The target is the bacterial ribosomal silencing factor RsfS.

Target sequence: MEKTLPQHINIAMDAALDKKGFNLSLLDVSSLTPICDYFLIVSASSTIQVKAIVDNIEEKLSEIGLTPYRIEGKNAARWVLMDYGDLVVHVFVEEEREFYDLERLWRTAENYRHDVVDKV

Starting minibinder: SLEEEIRELINEQVKKFAKSKEELRGNYKLTLTKVEDFVIFELVKRGRVDYDSEDYKEVLKLVNKLAMEIKEEKLAQ

The predicted pose of the binder on its target:
């Protein structure tokens, strides 16, 4: 079964890859929580790279008229959350991602990691 | 009951991670996500659920529901 991803999710993933985001995972959490339909999880090597990824995602999504309801954690930039309603983007420095391990917590979600993240 | 146990764990952890309504509101994802991760870890440690068990999905959904309810209750007070 194929699932056609919404345009804004594809744009967000491409924007993260443009700034060398890596280890991208897209989790379908729509059956697990009413908060959103998808988590997009991105790794970065430094807080500077986290900020670059976040800024590029925000820029590219604004080009199609989308602005986030909320961005949390941008000042410290170790773990930034961007809330677009149906999509929540998580951008982590690598160490912080290993510590909080969202994929373990949300392990029953469908995960598109293999098909999306290794095409940079 | 499992639900009562979860509510107790959530209440304790929300107090740890958010000392005021303003922190709870302005630190939504960190408070909610950190609380849920701790609660699931404790339930696994107590033998109430296993990360690999078939009931994990339903337990996670219950934890998420109760965490959201408790957060909204605290913000409403």

All the structures and binding outcomes here are computed predictions, and none comes from an experiment.

What does p.Thr33Ser do in the binder's third helix? It is predicted to be very damaging. Thr33 rests against target Trp79, and with serine the binder cannot be placed with confidence. The missing methyl group may matter for packing in this particular sequence. The template, meaning the best design so far, remains the starting one.

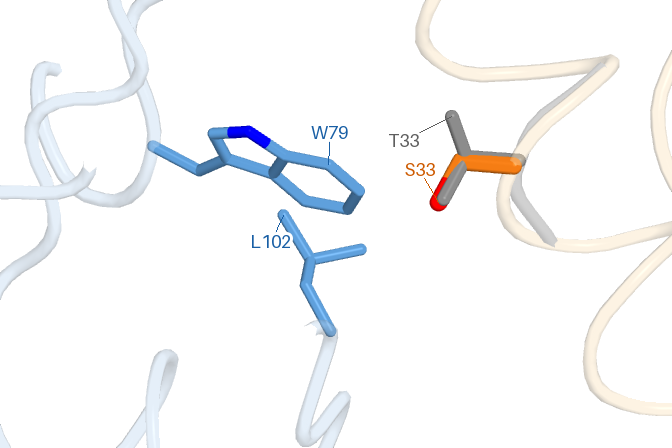
The p.Thr33Ser variant is laid onto the template's pose, with the old side chain gray, the new one orange, and target Trp79 and Leu102 blue. Only one of the repeated predictions is pictured each time, with dashes for its possible hydrogen bonds; only those that persist from model to model count as bonds in the text.

How does p.Asn27Asp fare, in the loop before helix 3? The variant is a far poorer predicted binder. Asn27 only grazes target Glu72, and the aspartate version has no reliable pose. Repulsion between the two acids is a plausible cause.

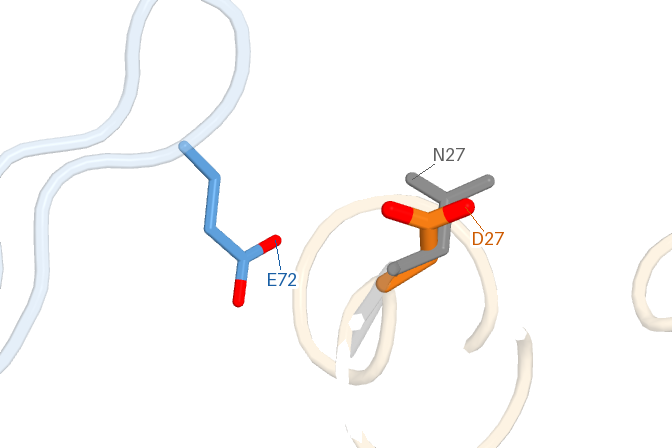
The p.Asn27Asp variant is overlaid on the template's pose beside target Glu72.

What about p.Ile40Ala in helix 3? The predicted effect is strongly negative. Ile40 lies against target Leu105, and no convincing complex emerges with alanine, which is probably too short to keep that hydrophobic contact.

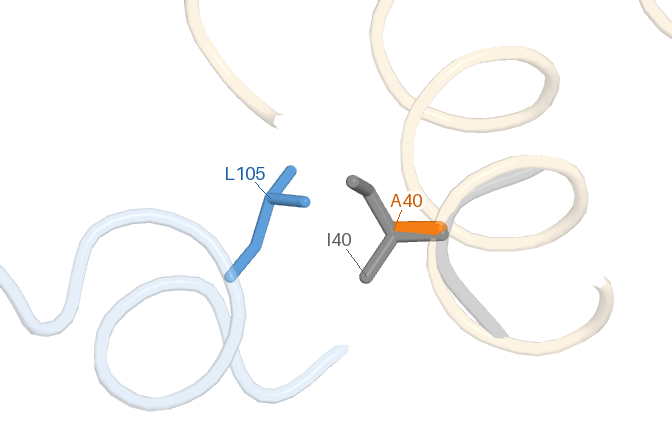
Target Leu105 is shown with p.Ile40Ala placed on the template's pose.

What follows from p.Lys29Leu, near the start of helix 3? It gives a far better predicted binder and becomes the template. Lys29 packs against target Leu81 and makes a backbone hydrogen bond to target Glu72. Leucine keeps both and also reaches target Ile35, Arg70 and Asp83. Despite the charges nearby, this site seems to suit a branched hydrophobic side chain, which avoids the cost of burying a charge.

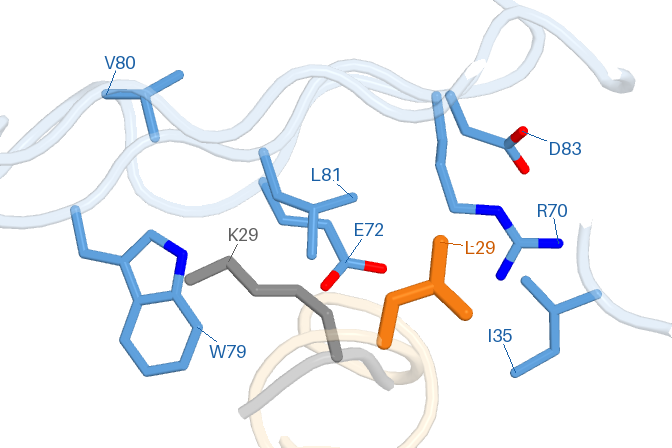
The p.Lys29Leu mutation sits among target Ile35, Arg70, Glu72, Leu81 and Asp83.

Does p.Asp37Ser, midway along helix 3, make a difference? It is inferior by the score. Asp37 forms a salt bridge with target Arg104, whereas serine merely brushes target Tyr100 and Leu105. Binder Phe38 gains a contact with target Phe99, but that apparently does not make up for the lost charge pair.

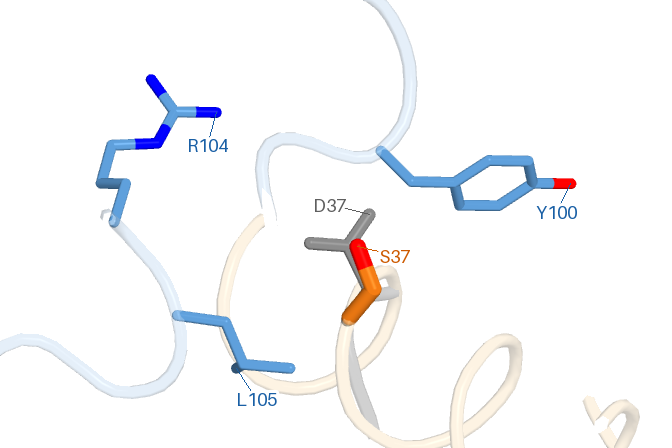
Target Tyr100, Arg104 and Leu105 are drawn around p.Asp37Ser.

What happens with p.Gly26Lys in helix 2? It is predicted to be tolerated, with no clear gain, so the template stays. Glycine and lysine alike make only glancing contact with target Glu72, and the added positive charge yields no salt bridge.

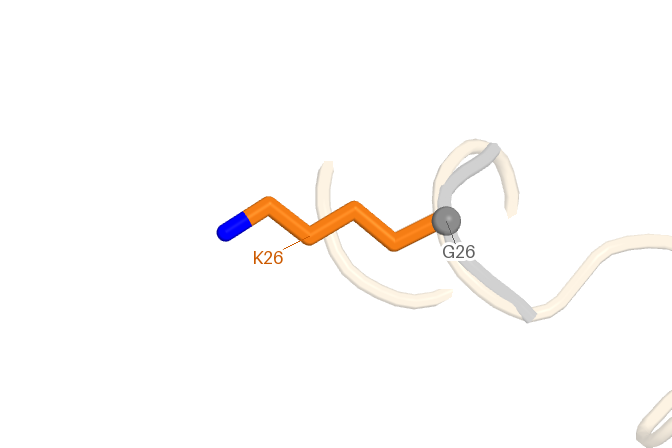
In this view of p.Gly26Lys, no target residue is near enough to draw.

How does the combination p.Lys57Leu/p.Leu60Phe/p.Leu29Lys do? It is far inferior by the score. In the template's fourth helix, Lys57 meets target Leu32 and Thr108, and Leu60 meets target Leu105 and Trp106. Binder Leu29 occupies the site around target Ile35 and Leu81. The variant has no trustworthy pose. Undoing the leucine at 29 probably contributes, but this trial cannot separate the three mutations.

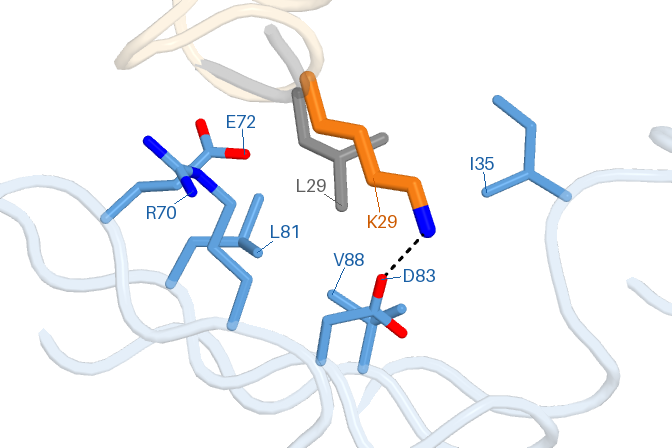
The p.Leu29Lys part of the trial appears with target Ile35, Arg70, Leu81 and Asp83.

What comes of p.Glu36Met in helix 3? The predicted effect is neutral, and the template is unchanged. Glu36 hardly reaches target Leu105 and Trp106, while methionine settles against the tryptophan. A flexible nonpolar chain suits an aromatic ring, yet this contact alone brings no evident benefit.

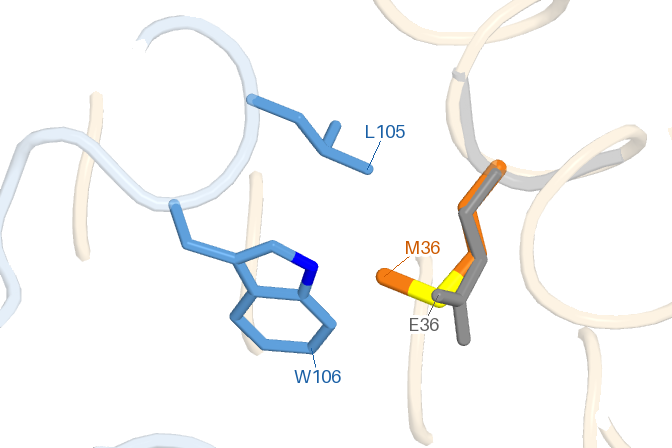
Target Leu105 and Trp106 accompany p.Glu36Met.

And p.Leu60Phe by itself? This variant is a poorer predicted binder. Both side chains pack from helix 4 against target Leu105 and Trp106, so the contacts do not explain the drop. The larger, stiffer ring may fit that surface less well.

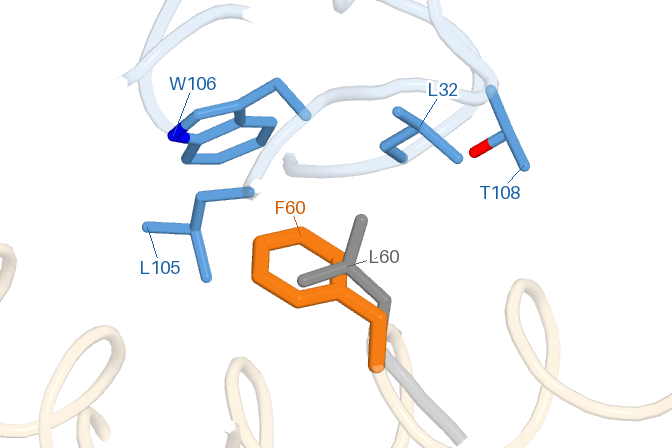
The p.Leu60Phe mutation is seen with target Leu32, Leu105, Trp106 and Thr108.

What if three earlier mutations are joined as p.Gly26Lys/p.Thr33Ser/p.Glu36Met? The set is predicted to be advantageous, and all three enter the template. Lys26 still skims target Glu72, Ser33 keeps threonine's contact with target Trp79, and Met36 adds packing against target Trp106. Binder Leu29 also trades its packing against target Leu81 for target Glu72.

Tried singly, two of these mutations are neutral and the serine is very damaging, although that trial has lysine at binder position 29. Perhaps Leu29 or Met36 steadies the helix enough to accommodate serine. No single mutation can take the credit.

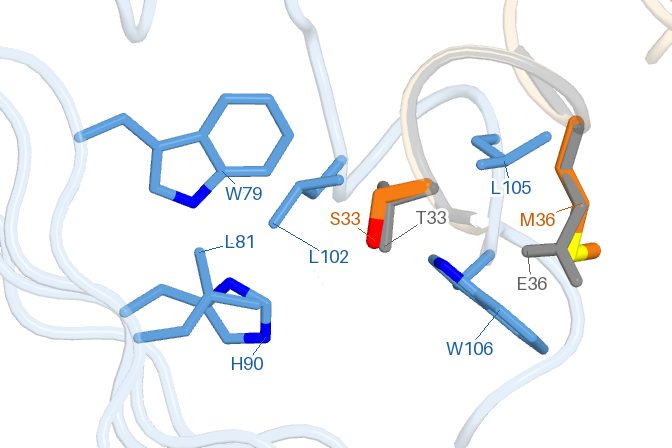
The p.Thr33Ser/p.Glu36Met pair is shown with target Trp79, Leu81, Leu105 and Trp106.

Where does p.Tyr28Lys/p.Tyr51Ser/p.Met68Val lead? Its predicted effect is strongly negative. Binder Tyr28, in helix 3, makes a backbone hydrogen bond to target Glu72. Tyr51, in the following loop, lies against target Arg104 and Arg107 and has a backbone hydrogen bond to the latter. Met68, in helix 4, covers target Pro34 and Ile35. The variant's placement is uncertain. Smaller side chains at 51 and 68 could remove useful packing, but each mutation's share is unknown.

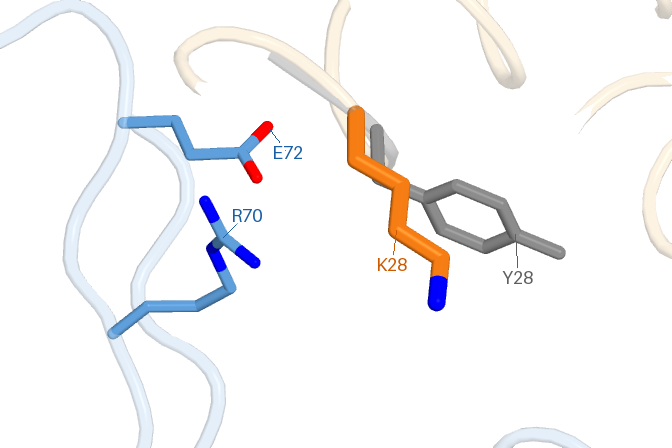
The p.Tyr28Lys mutation is drawn with target Arg70 and Glu72.

What does p.Leu29Lys do alone in the current template? It makes a much poorer predicted binder. Leu29 here contacts target Ile35, Arg70, Glu72, Asp83 and Val88. Lysine touches target Ile35, Leu81 and Asp83, keeps the backbone hydrogen bond to target Glu72, and even forms a salt bridge with that aspartate. The charge pair probably cannot repay the lost packing and the cost of stripping water from the lysine.

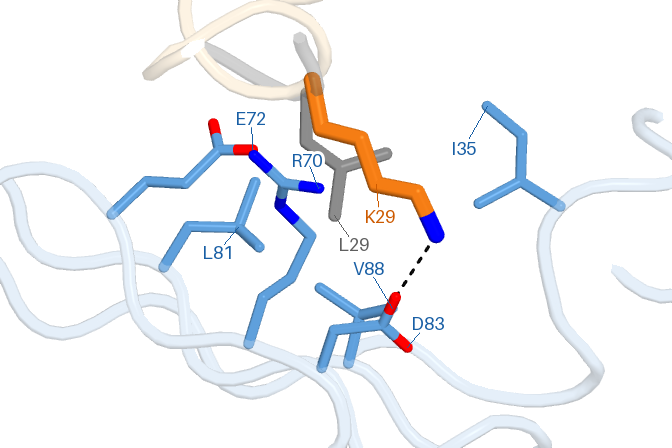
Target Ile35, Arg70, Glu72, Leu81, Asp83 and Val88 surround p.Leu29Lys.

How about p.Leu29Lys/p.Phe41Glu/p.Lys57Glu? The combination is predicted to be damaging. Lys29 again gives up some of leucine's packing and pairs with target Asp83. Binder position 41, in helix 3, has no lasting target contact with either residue, and Glu57 meets target Leu32 and Thr108 just as lysine does. The loss is smaller than with p.Leu29Lys alone, for reasons the contacts do not reveal.

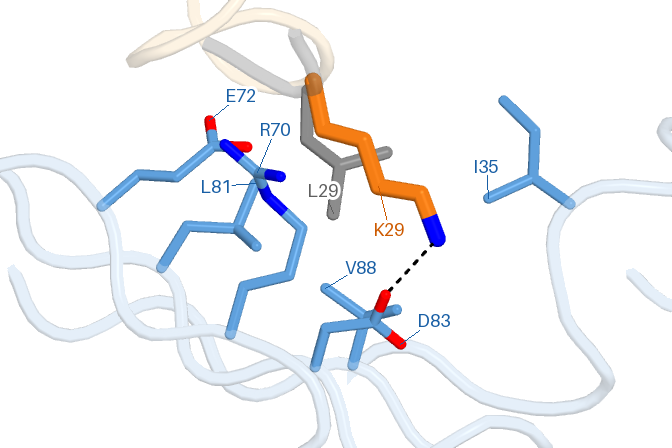
This trial's p.Leu29Lys is pictured with target Ile35, Arg70, Leu81 and Asp83.

Does p.Gln13Glu in helix 1 change anything? It is about level by the score and is not kept. Neither residue holds a contact with the target, which may be why the new charge matters so little.

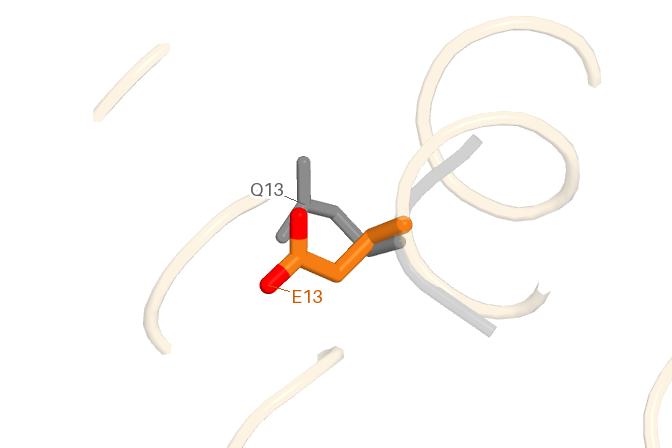
The p.Gln13Glu mutation appears with no target residue in drawing range.

What is the effect of p.Lys71Met, late in helix 4? The variant is superior by the score and becomes the template. Neither side chain touches the target consistently. Elsewhere, binder Leu29 regains its packing against target Leu81 and loses that against target Glu72. An indirect effect on how the helices sit is possible, but direct contacts do not account for the gain.

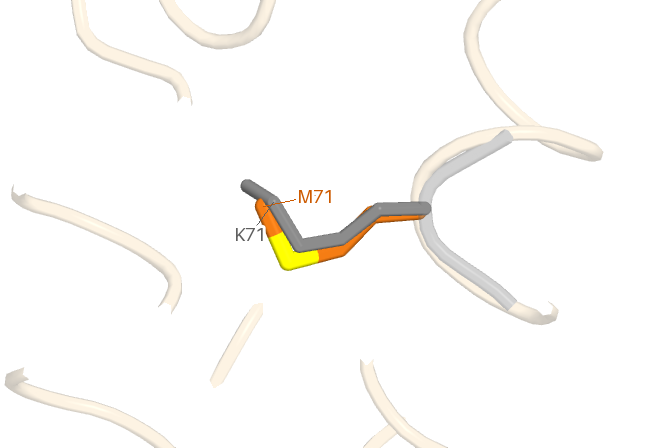
No target residue lies close enough to appear beside p.Lys71Met.

How does p.Ile40Thr turn out? It is predicted to be tolerated, and the template keeps isoleucine. Threonine preserves the contact with target Leu105. Binder Tyr51 gains a hydrogen bond to target Arg104, while binder Asp37 stops packing against target Tyr100. Threonine branches as isoleucine does, which may let it fill space that alanine cannot, though the two trials use different templates.

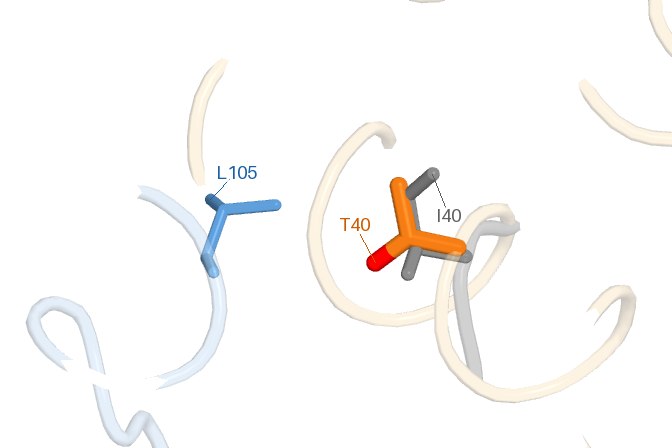
The p.Ile40Thr mutation is shown next to target Leu105.

What does p.Leu32His bring to helix 3? Predicted binding is about the same, so it is not carried forward. Histidine leans on target Ile35 as leucine does. Binder Leu29 picks up packing against target Glu72, and binder Asp37 loses its salt bridge to target Arg104. These shifts may offset each other, or the bridge may be only part of what Asp37 contributes.

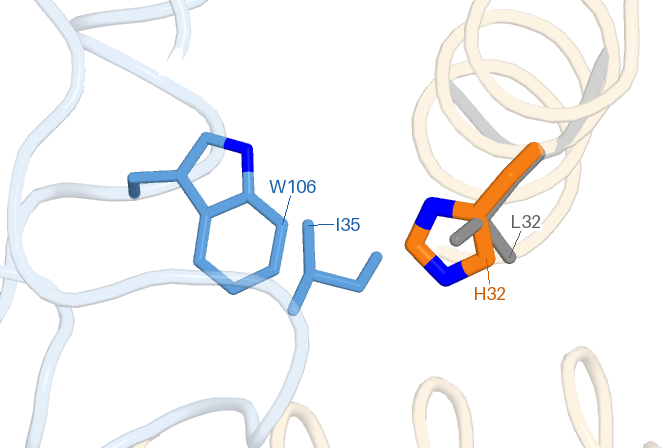
Target Ile35 and Trp106 are drawn near p.Leu32His.

The best design overall carries p.Gly26Lys/p.Lys29Leu/p.Thr33Ser/p.Glu36Met/p.Lys71Met. It is a far better predicted binder than the starting design, and its interface is modelled with confidence.

Final minibinder: SLEEEIRELINEQVKKFAKSKEELRKNYLLTLSKVMDFVIFELVKRGRVDYDSEDYKEVLKLVNKLAMEIMEEKLAQ

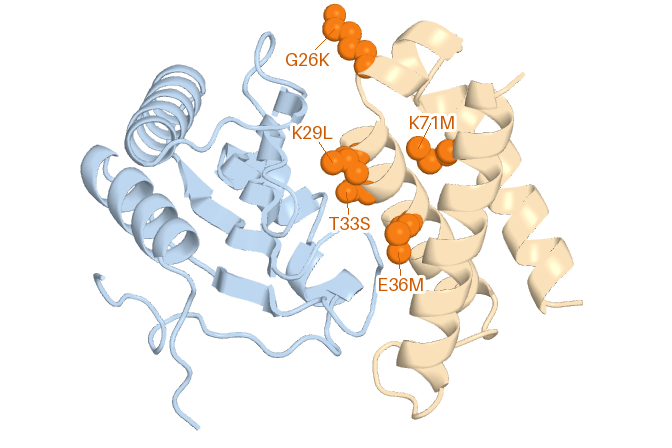
The whole final complex has the target in pale blue and the binder in pale orange, with side chains that differ from the start as orange spheres.

So what does RsfS want from a binder? The predictions favor hydrophobic packing from helices 3 and 4, supported by a few polar pairs. The clearest preference is for leucine at binder position 29, against target Ile35, Leu81 and Asp83, with the backbone of binder residues 28 to 30 hydrogen bonding to target Glu72. Binder Leu30, Ser33 and Lys34 cover target Trp79. The patch at target Leu105 and Trp106 favors a branched residue at binder position 40 and leucine at 60, and it accepts methionine at 36.

Around this core, binder Asp37 and Asp52 pair with target Arg104 and Arg107, and binder Tyr51 lies against both arginines. Binder Asn64 hydrogen bonds to target Thr33, and binder Met68 covers target Pro34 and Ile35. Of these positions, only 37 is tested alone. Methionine at binder position 71 is also favored, despite having no steady contact.

In the binder, the predictions argue against lysine at 29 even when it forms a salt bridge, and against aspartate at 27, serine at 37, alanine at 40 and phenylalanine at 60. Serine at 33 depends on the surrounding sequence, so a mutation that is damaging in one template can be worth trying again in another.